# Mutating a minibinder against Venom allergen 4

An asparagine, flanked by leucines on neighboring turns of a helix, stands out in the binding site on Venom allergen 4 from the fire ant Solenopsis geminata. Charged side chains and partly nonpolar loops surround it.

Target sequence: VDIKELKIMNRILEKCIRTVPKGENDPINPLKNVNVLYCAFSKRGIFTPKGVNTKQYINYCEKTIINPADIKQCKKLISKCIKKVYDRPGPIIERSKNLLSCVLKKGVLELTVYGKKK

Starting binder, a helical protein of 86 residues: SKANRTVRDLIDLMREMLAEPSPTIYIVKYVLATALNFLKYYLEQADASLIREVARLAEQLKEKHGGGDPDIAELVRQIVEVAGQR

Predicted complex (target, then binder):
């Protein structure tokens, strides 16, 4: 885990929460909102108009997780989503948002955000 | 020590959030969940004074930004309980 990165990302997340257009079907938890996460990872330079820096995205698990077993699981789940949805052909923005959606559905946020017992 | 440096960085993060006028409640929950995990992981390795400071800041975050949220209250209760084991 990297607390300096958490400080930066928390600041970026607050900005993205305020600036991303709100939809009527948006999740109550904005950290589960794909558009919020796309905004945040774009501001951090991991997601770019030319594509996702997949190595940086996978390694971001190390920035937000303490437990080594949970880091390994986070990397595994993100890698699965890259192969399943991101590596398919299509517009880069759609592929990037589909990647985030896949990652959220696999429960990666629960490894990183609340530190809840599993 | 690495444990003390890491817990001091957490303390700085919590202080920054306490200074924020209107943080998003889900980010407050995220910071408190991180603090609880840090305490559980570093309880025996970090200085007792740093452990107590984390608990004190958690109570302040609940008071200033908790808004009566039961998840925040439970997270802070657990943080105080874990810190009290030192």
């Amino acid at each position: 885990v990297d607390i300096k990165e958490l400080k930066i990302m928390n600041r970026i997340l607050e900005k993205c929460i305020r600036t991303v257009p709100k939809g009527e079907n948006d999740p109550i938890n904005p950290l589960k909102n794909v558009n919020v996460l796309y905004c945040a990872f774009s501001k951090r330079g991991i997601f770019t108009p030319k594509g996702v820096n997949t190595k940086q995205y996978i390694n971001y698990c190390e920035k937000t997780i303490i437990n080594p077993a949970d880091i390994k699981q986070c990397k595994k789940l993100i890698s699965k989503c890259i192969k399943k949805v991101y590596d398919r052909p299509g517009p880069i923005i759609e592929r990037s948002k589909n990647l985030l959606s896949c990652v959220l559905k696999k429960g990666v946020l629960e490894l990183t955000v609340y530190g809840k017992k599993k | 020590s690495k444990a003390n440096r890491t817990v001091r960085d957490l303390i700085d993060l919590m202080r920054e959030m306490l200074a924020e006028p209107s943080p998003t409640i889900y980010i407050v929950k995220y910071v408190l969940a991180t603090a609880l995990n840090f305490l559980k992981y570093y309880l025996e390795q970090a200085d007792a004074s740093l452990i107590r400071e984390v608990a004190r800041l958690a109570e302040q975050l609940k008071e200033k930004h908790g808004g009566g949220d039961p998840d925040i209250a439970e997270l802070v209760r657990q943080i105080v309980e874990v810190a009290g084991q030192r």

Every structure here, like every gain, loss or lack of change, is estimated by computation rather than measured. Mutations are always in the binder, and each candidate is compared with the parent sequence, the best design up to that point.

## Y30N

Q: What happens when Y30, on binder helix 2, becomes asparagine?

A: Y30N is predicted to be highly beneficial. The tyrosine lies against target L6, N10 and V113, whereas the asparagine hydrogen-bonds to target N10 and touches Y114. Binder T34 also gains a backbone-to-backbone hydrogen bond with target V113. The smaller amide probably gives N10 a polar partner while letting the helix settle against the target loop. Y30N is carried forward.

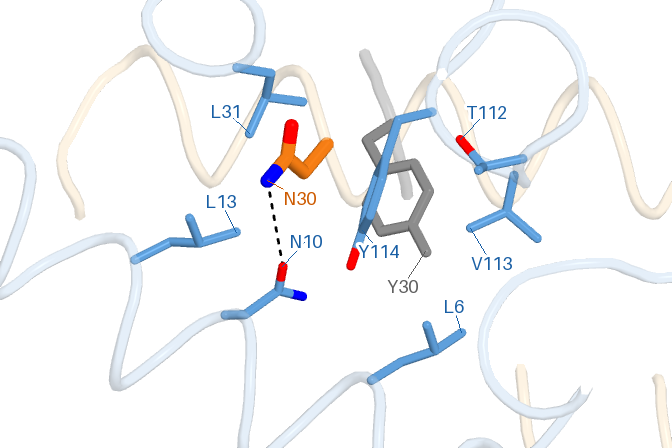
Y30N near target L6, N10, V113 and Y114, with the old side chain gray, the new one orange and target residues blue. Only one of the repeated predictions is pictured each time, with dashes for its possible hydrogen bonds; the text goes by what most predictions agree on, which may be fewer bonds.

## E16D

Q: Does shortening the acidic side chain at position 16, on binder helix 1, matter?

A: E16D is predicted to be neutral. Aspartate loses the glutamate's packing against target K7 but keeps the salt bridge, so the extra length appears to add little. The parent sequence stays.

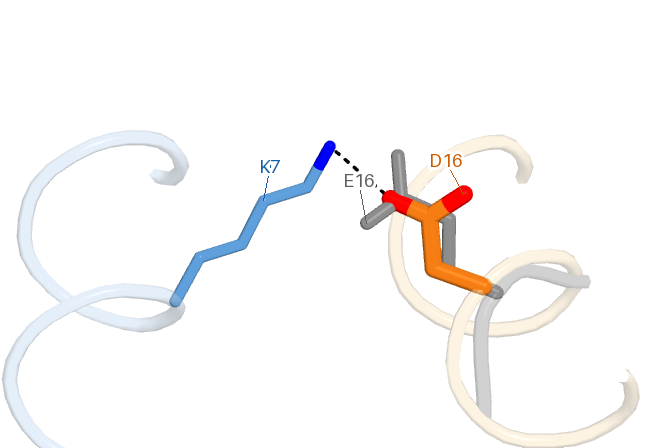
E16D beside target K7.

## V31L

Q: How does leucine fare in place of V31 on binder helix 2?

A: V31L is expected to be a much weaker binder. Valine only grazes target N10, and leucine makes no lasting target contact. Nearby, binder I27 loses its packing against N10, while binder N30 gains some. Leucine may be too long to let this helix seat well, though its own contacts do not explain so large a loss. Valine is kept.

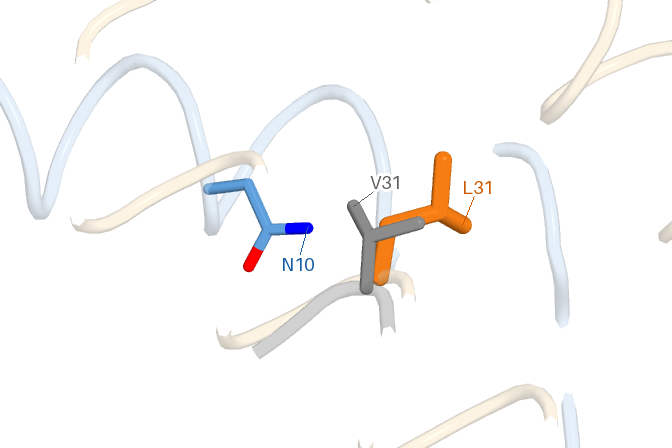
V31L beside target N10.

## Y26H

Q: What follows from exchanging tyrosine for histidine near the start of binder helix 2?

A: The calculation slightly favors Y26H. Both rings rest on target I17 and P30, and binder T24 loses its packing against target R18, so the contacts offer no clear reason. A compact polar ring may simply fit a little better. Y26H joins Y30N in the parent sequence.

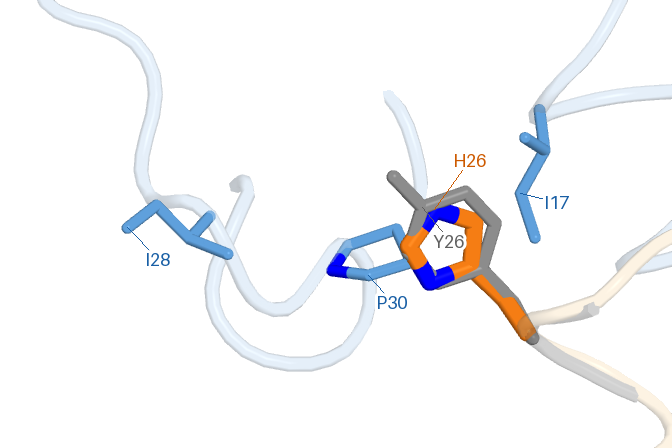
Y26H with target I17, I28 and P30.

## E16D

Q: With binder H26 in place, what does E16D do?

A: E16D is again predicted to be neutral. As before, the salt bridge to target K7 survives and the packing against it goes. The mutation is not kept.

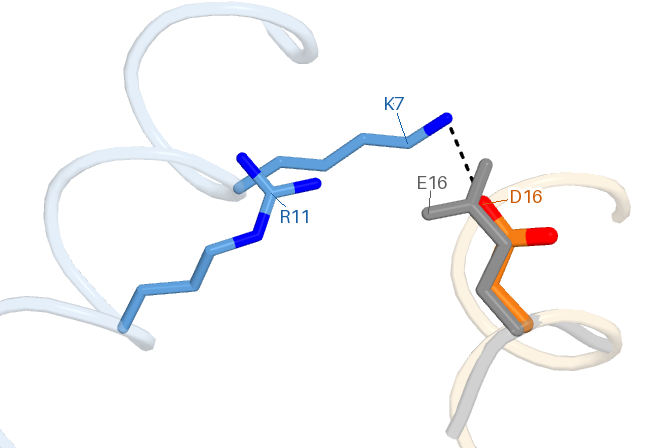
E16D with target K7 and R11.

## H26G

Q: What if binder position 26 has no side chain?

A: H26G is predicted to be severely damaging. Glycine gives up the ring's contacts with target I17 and P30. Binder T24 and I27 pick up I17, but binder N30 loses its hydrogen bond to target N10. The ring may help position the helix, which flexible glycine could also destabilize. Histidine stays.

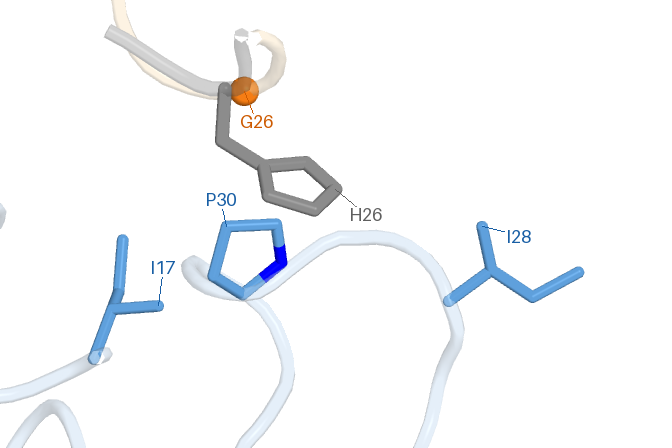
H26G with target I17, I28 and P30.

## F38I

Q: How does isoleucine compare with F38, farther along binder helix 2?

A: F38I is predicted to be tolerated, without gain. Phenylalanine reaches target V1, I3, I66 and V113, while isoleucine retains only I3 and I66. A smaller hydrophobic group seems sufficient for this nonpolar patch. The parent sequence is unchanged.

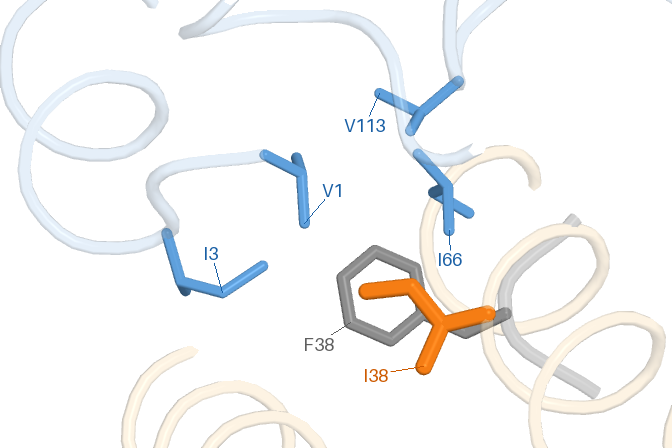
F38I among target V1, I3, I66 and V113.

## P23V

Q: What is the effect of valine in place of P23, in the binder loop before helix 2?

A: The calculation is indifferent to P23V. Either residue merely brushes target E14, which suggests that this side chain adds little to the interface. Proline remains.

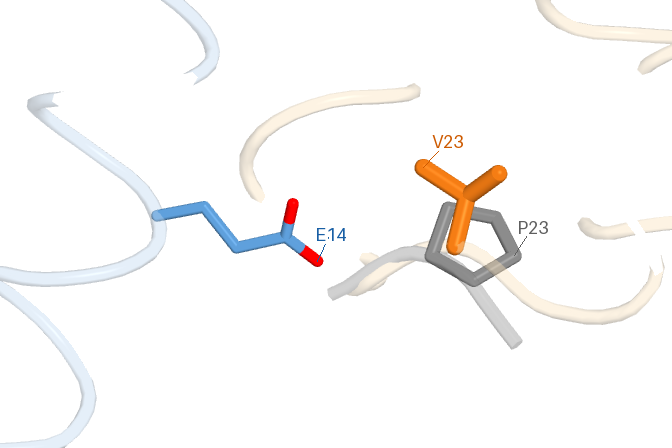
P23V near target E14.

## H26F

Q: How does phenylalanine compare with histidine at binder position 26?

A: H26F is a poorer predicted binder. The ring keeps target I17 and P30 and adds target L13 and L31. However, binder I27 loses target L13, and binder helix 1 loses some packing against target I3 and K7. Since the similarly sized tyrosine trails histidine only slightly, the missing polar group is a likelier cause than bulk alone. The candidate is set aside.

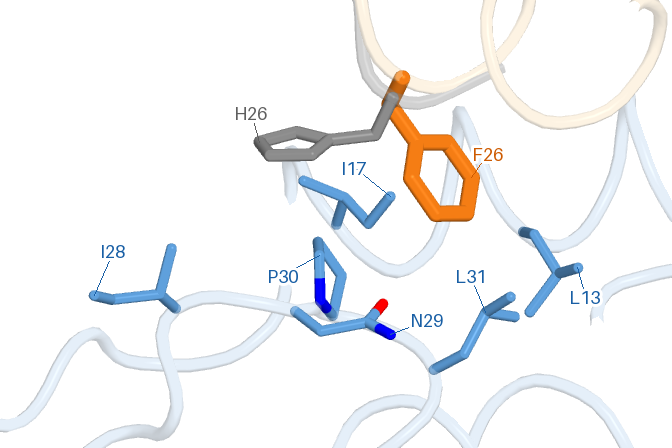
H26F among target L13, I17, P30 and L31.

## E16D/T24H/K40R

Q: What comes of mutating binder helix 1, the following loop and helix 2 together?

A: E16D/T24H/K40R is predicted to be neutral overall. D16 keeps its contacts with target K7. H24 retains the backbone hydrogen bond to target E14, trading threonine's side-chain hydrogen bonds to E14 and R18 for contact with I17. R40 touches target K118, where lysine bonds to the backbone of K117. These effects may be small or may cancel, and the set is not adopted.

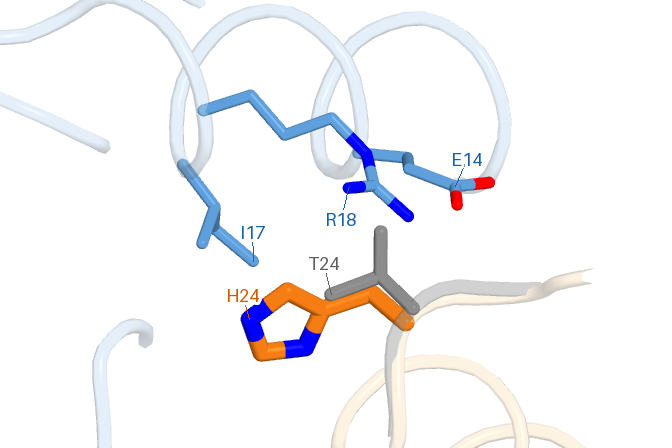
T24H with target E14, I17 and R18.

## P23Y/T34V/Q78S

Q: How does the binder respond to a loop tyrosine, a valine on helix 2 and a serine on helix 4?

A: P23Y/T34V/Q78S is strongly disfavored by the calculation. V34 contacts target L6, V113 and Y114, but the backbone hydrogen bond from position 34 to V113 disappears, as does the bond from binder N30 to target N10. Y23 only skims target R11 and E14, and position 78 has no persistent contact before or after. The lost hydrogen bonds are a plausible cause, although no mutation is tested alone. None is kept.

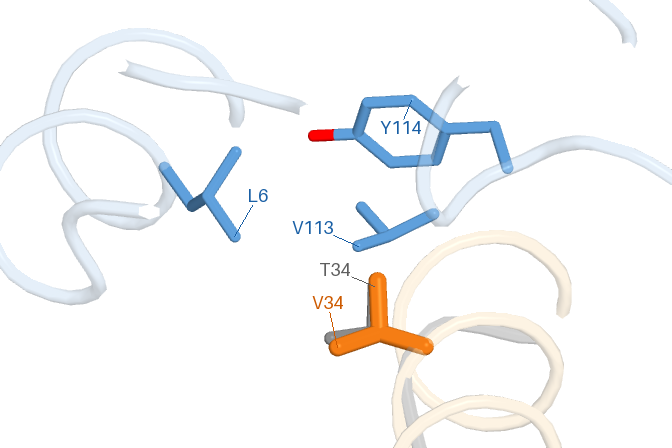
T34V with target L6, V113 and Y114.

## L13Q/H26F/N37Y

Q: What results from a glutamine on binder helix 1 and two aromatic replacements on helix 2?

A: L13Q/H26F/N37Y is predicted to be deleterious, and the binder shifts on the target. Q13 keeps target I3 but loses K7, while F26 leaves target P30 and lies against target L13, E14, I17 and L31. Y37 gives up asparagine's hydrogen bonds to the target backbone at V113 and G115, bonding instead to that of I66 and packing more widely. H26F is unfavorable by itself, so the share of the other mutations is unclear. The parent sequence stands.

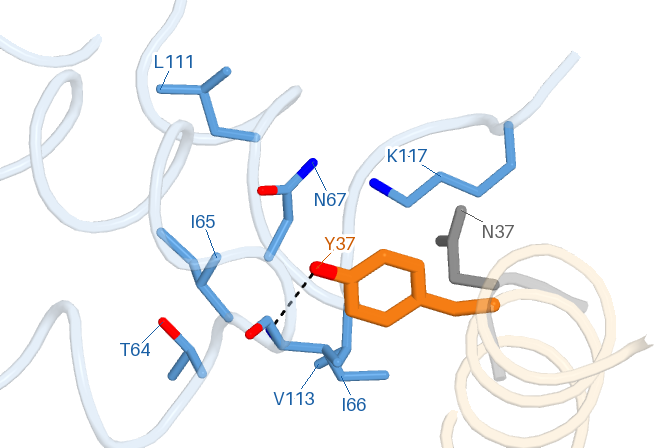
N37Y with target I65, I66, V113 and K117.

## T24H/F38V/D71E

Q: How does the loop histidine fare alongside valine at binder position 38 and glutamate on helix 4?

A: T24H/F38V/D71E is a slightly better predicted binder. H24 loses threonine's side-chain hydrogen bonds but lies across target E14, I17 and R18, preserving the backbone bond to E14. Of the phenylalanine's target partners, V38 keeps only I66, and neither residue at position 71 engages the target. The gain cannot be assigned to any one mutation, and all three enter the parent sequence.

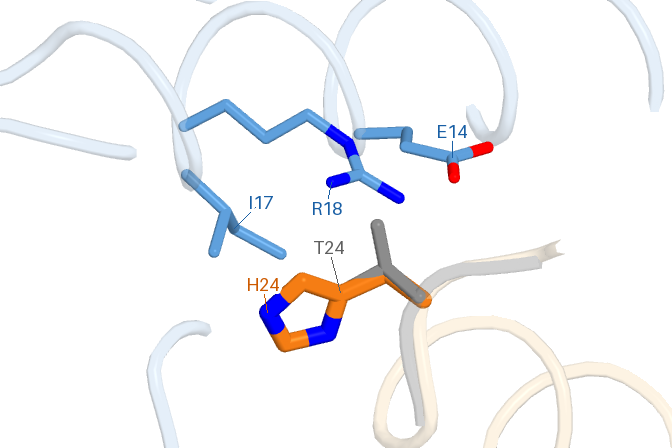
T24H beside target E14, I17 and R18.

## E16Y

Q: What happens when an aromatic ring replaces the charge at binder position 16?

A: E16Y is predicted to be tolerated, with no net change. Tyrosine still leans on target K7 but cannot form the salt bridge, and binder H26 gains a hydrogen bond to target N29. The charge pair appears dispensable, as exposed ones often are. Glutamate is retained.

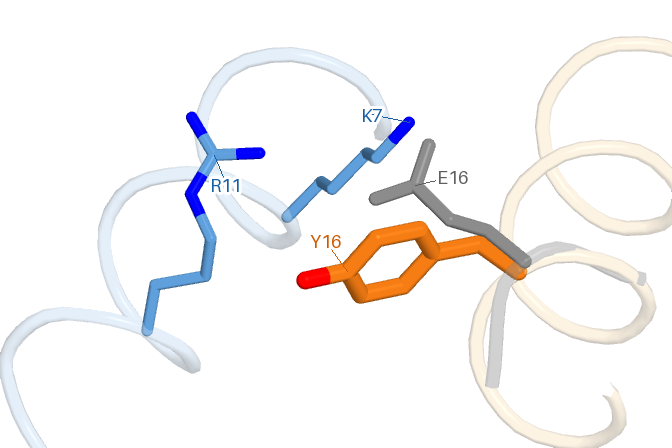
E16Y with target K7 and R11.

## V31T

Q: What does a hydroxyl do at binder position 31?

A: V31T is predicted to be neutral. Threonine turns valine's marginal contact with target N10 into a hydrogen bond, whose value may be offset by the cost of taking the hydroxyl out of water. Unlike leucine, threonine shares valine's shape, which suggests that shape matters more here than polarity. Valine stays.

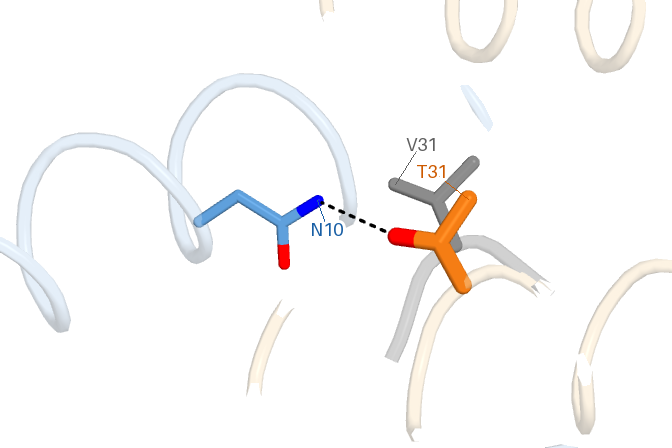
V31T beside target N10.

## Y41E

Q: How does an acid fare in place of Y41, late in binder helix 2?

A: Y41E is expected to be a weaker binder. Tyrosine covers target I66 and N67, while glutamate keeps I66, loses N67 and forms a salt bridge with target K116. Binder N37 also swaps its bond to the target backbone at G115 for one at K116. The new charge pair apparently cannot make up for the ring's broad surface, and the mutation is dropped.

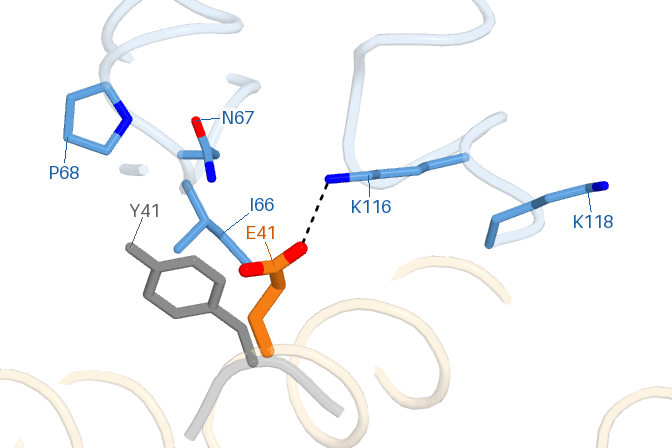
Y41E with target I66, N67 and K116.

## Y41M

Q: What about methionine at the same binder position?

A: Y41M is slightly disfavored by the calculation. Methionine touches target I66 and N67 just as tyrosine does, though the distant binder H24 loses packing against target E14 and R18. A flexible nonpolar chain seems to replace the flat ring better than an acid does, but incompletely. Tyrosine is kept.

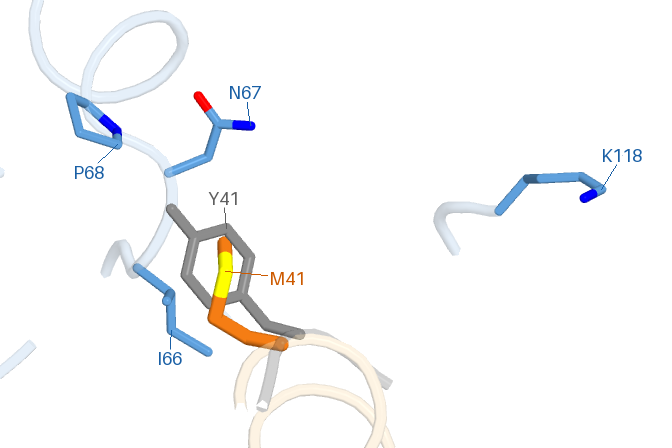
Y41M with target I66, N67 and P68.

## T24H/Y26H/Y30N/F38V/D71E

The best design overall carries these five mutations and is a far better predicted binder than the starting one, with a confidently modelled interface.

Final sequence: SKANRTVRDLIDLMREMLAEPSPHIHIVKNVLATALNVLKYYLEQADASLIREVARLAEQLKEKHGGGDPEIAELVRQIVEVAGQR

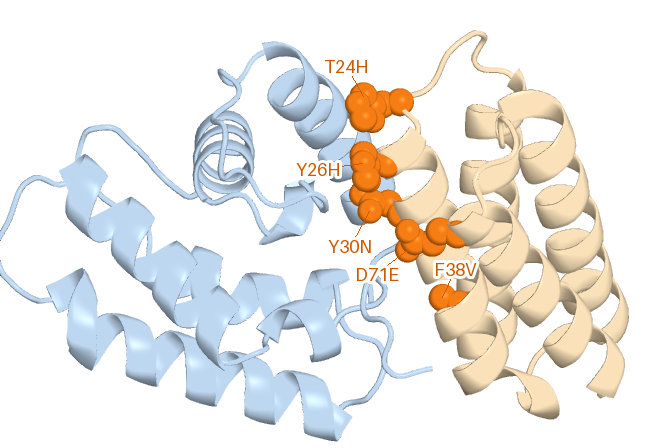
The final complex, with the target pale blue, the binder pale orange and side chains that differ from the start as orange spheres.

## What this target wants from a binder

The predictions favor an interface carried by binder helix 2, with small polar residues at its center. Asparagine at 30 pairs with target N10 and gives the clearest gain. Binder I27 packs along the target helix, while T34 and N37 meet the target loop around V113, although these two are mutated only in combinations.

Around that center, the calculations prefer a polar ring at binder position 26, a small branched residue at 31 and tyrosine at 41. Position 38 accepts hydrophobic side chains of several sizes against target I66, and either threonine or histidine at 24 keeps the backbone bond to target E14. Binder positions 16 and 23 tolerate the single mutations tried.

The predictions argue against glycine or phenylalanine at binder position 26, tyrosine at 30, leucine at 31 and glutamate at 41. An added contact or salt bridge is no assurance of a better design when existing interactions are lost along with it.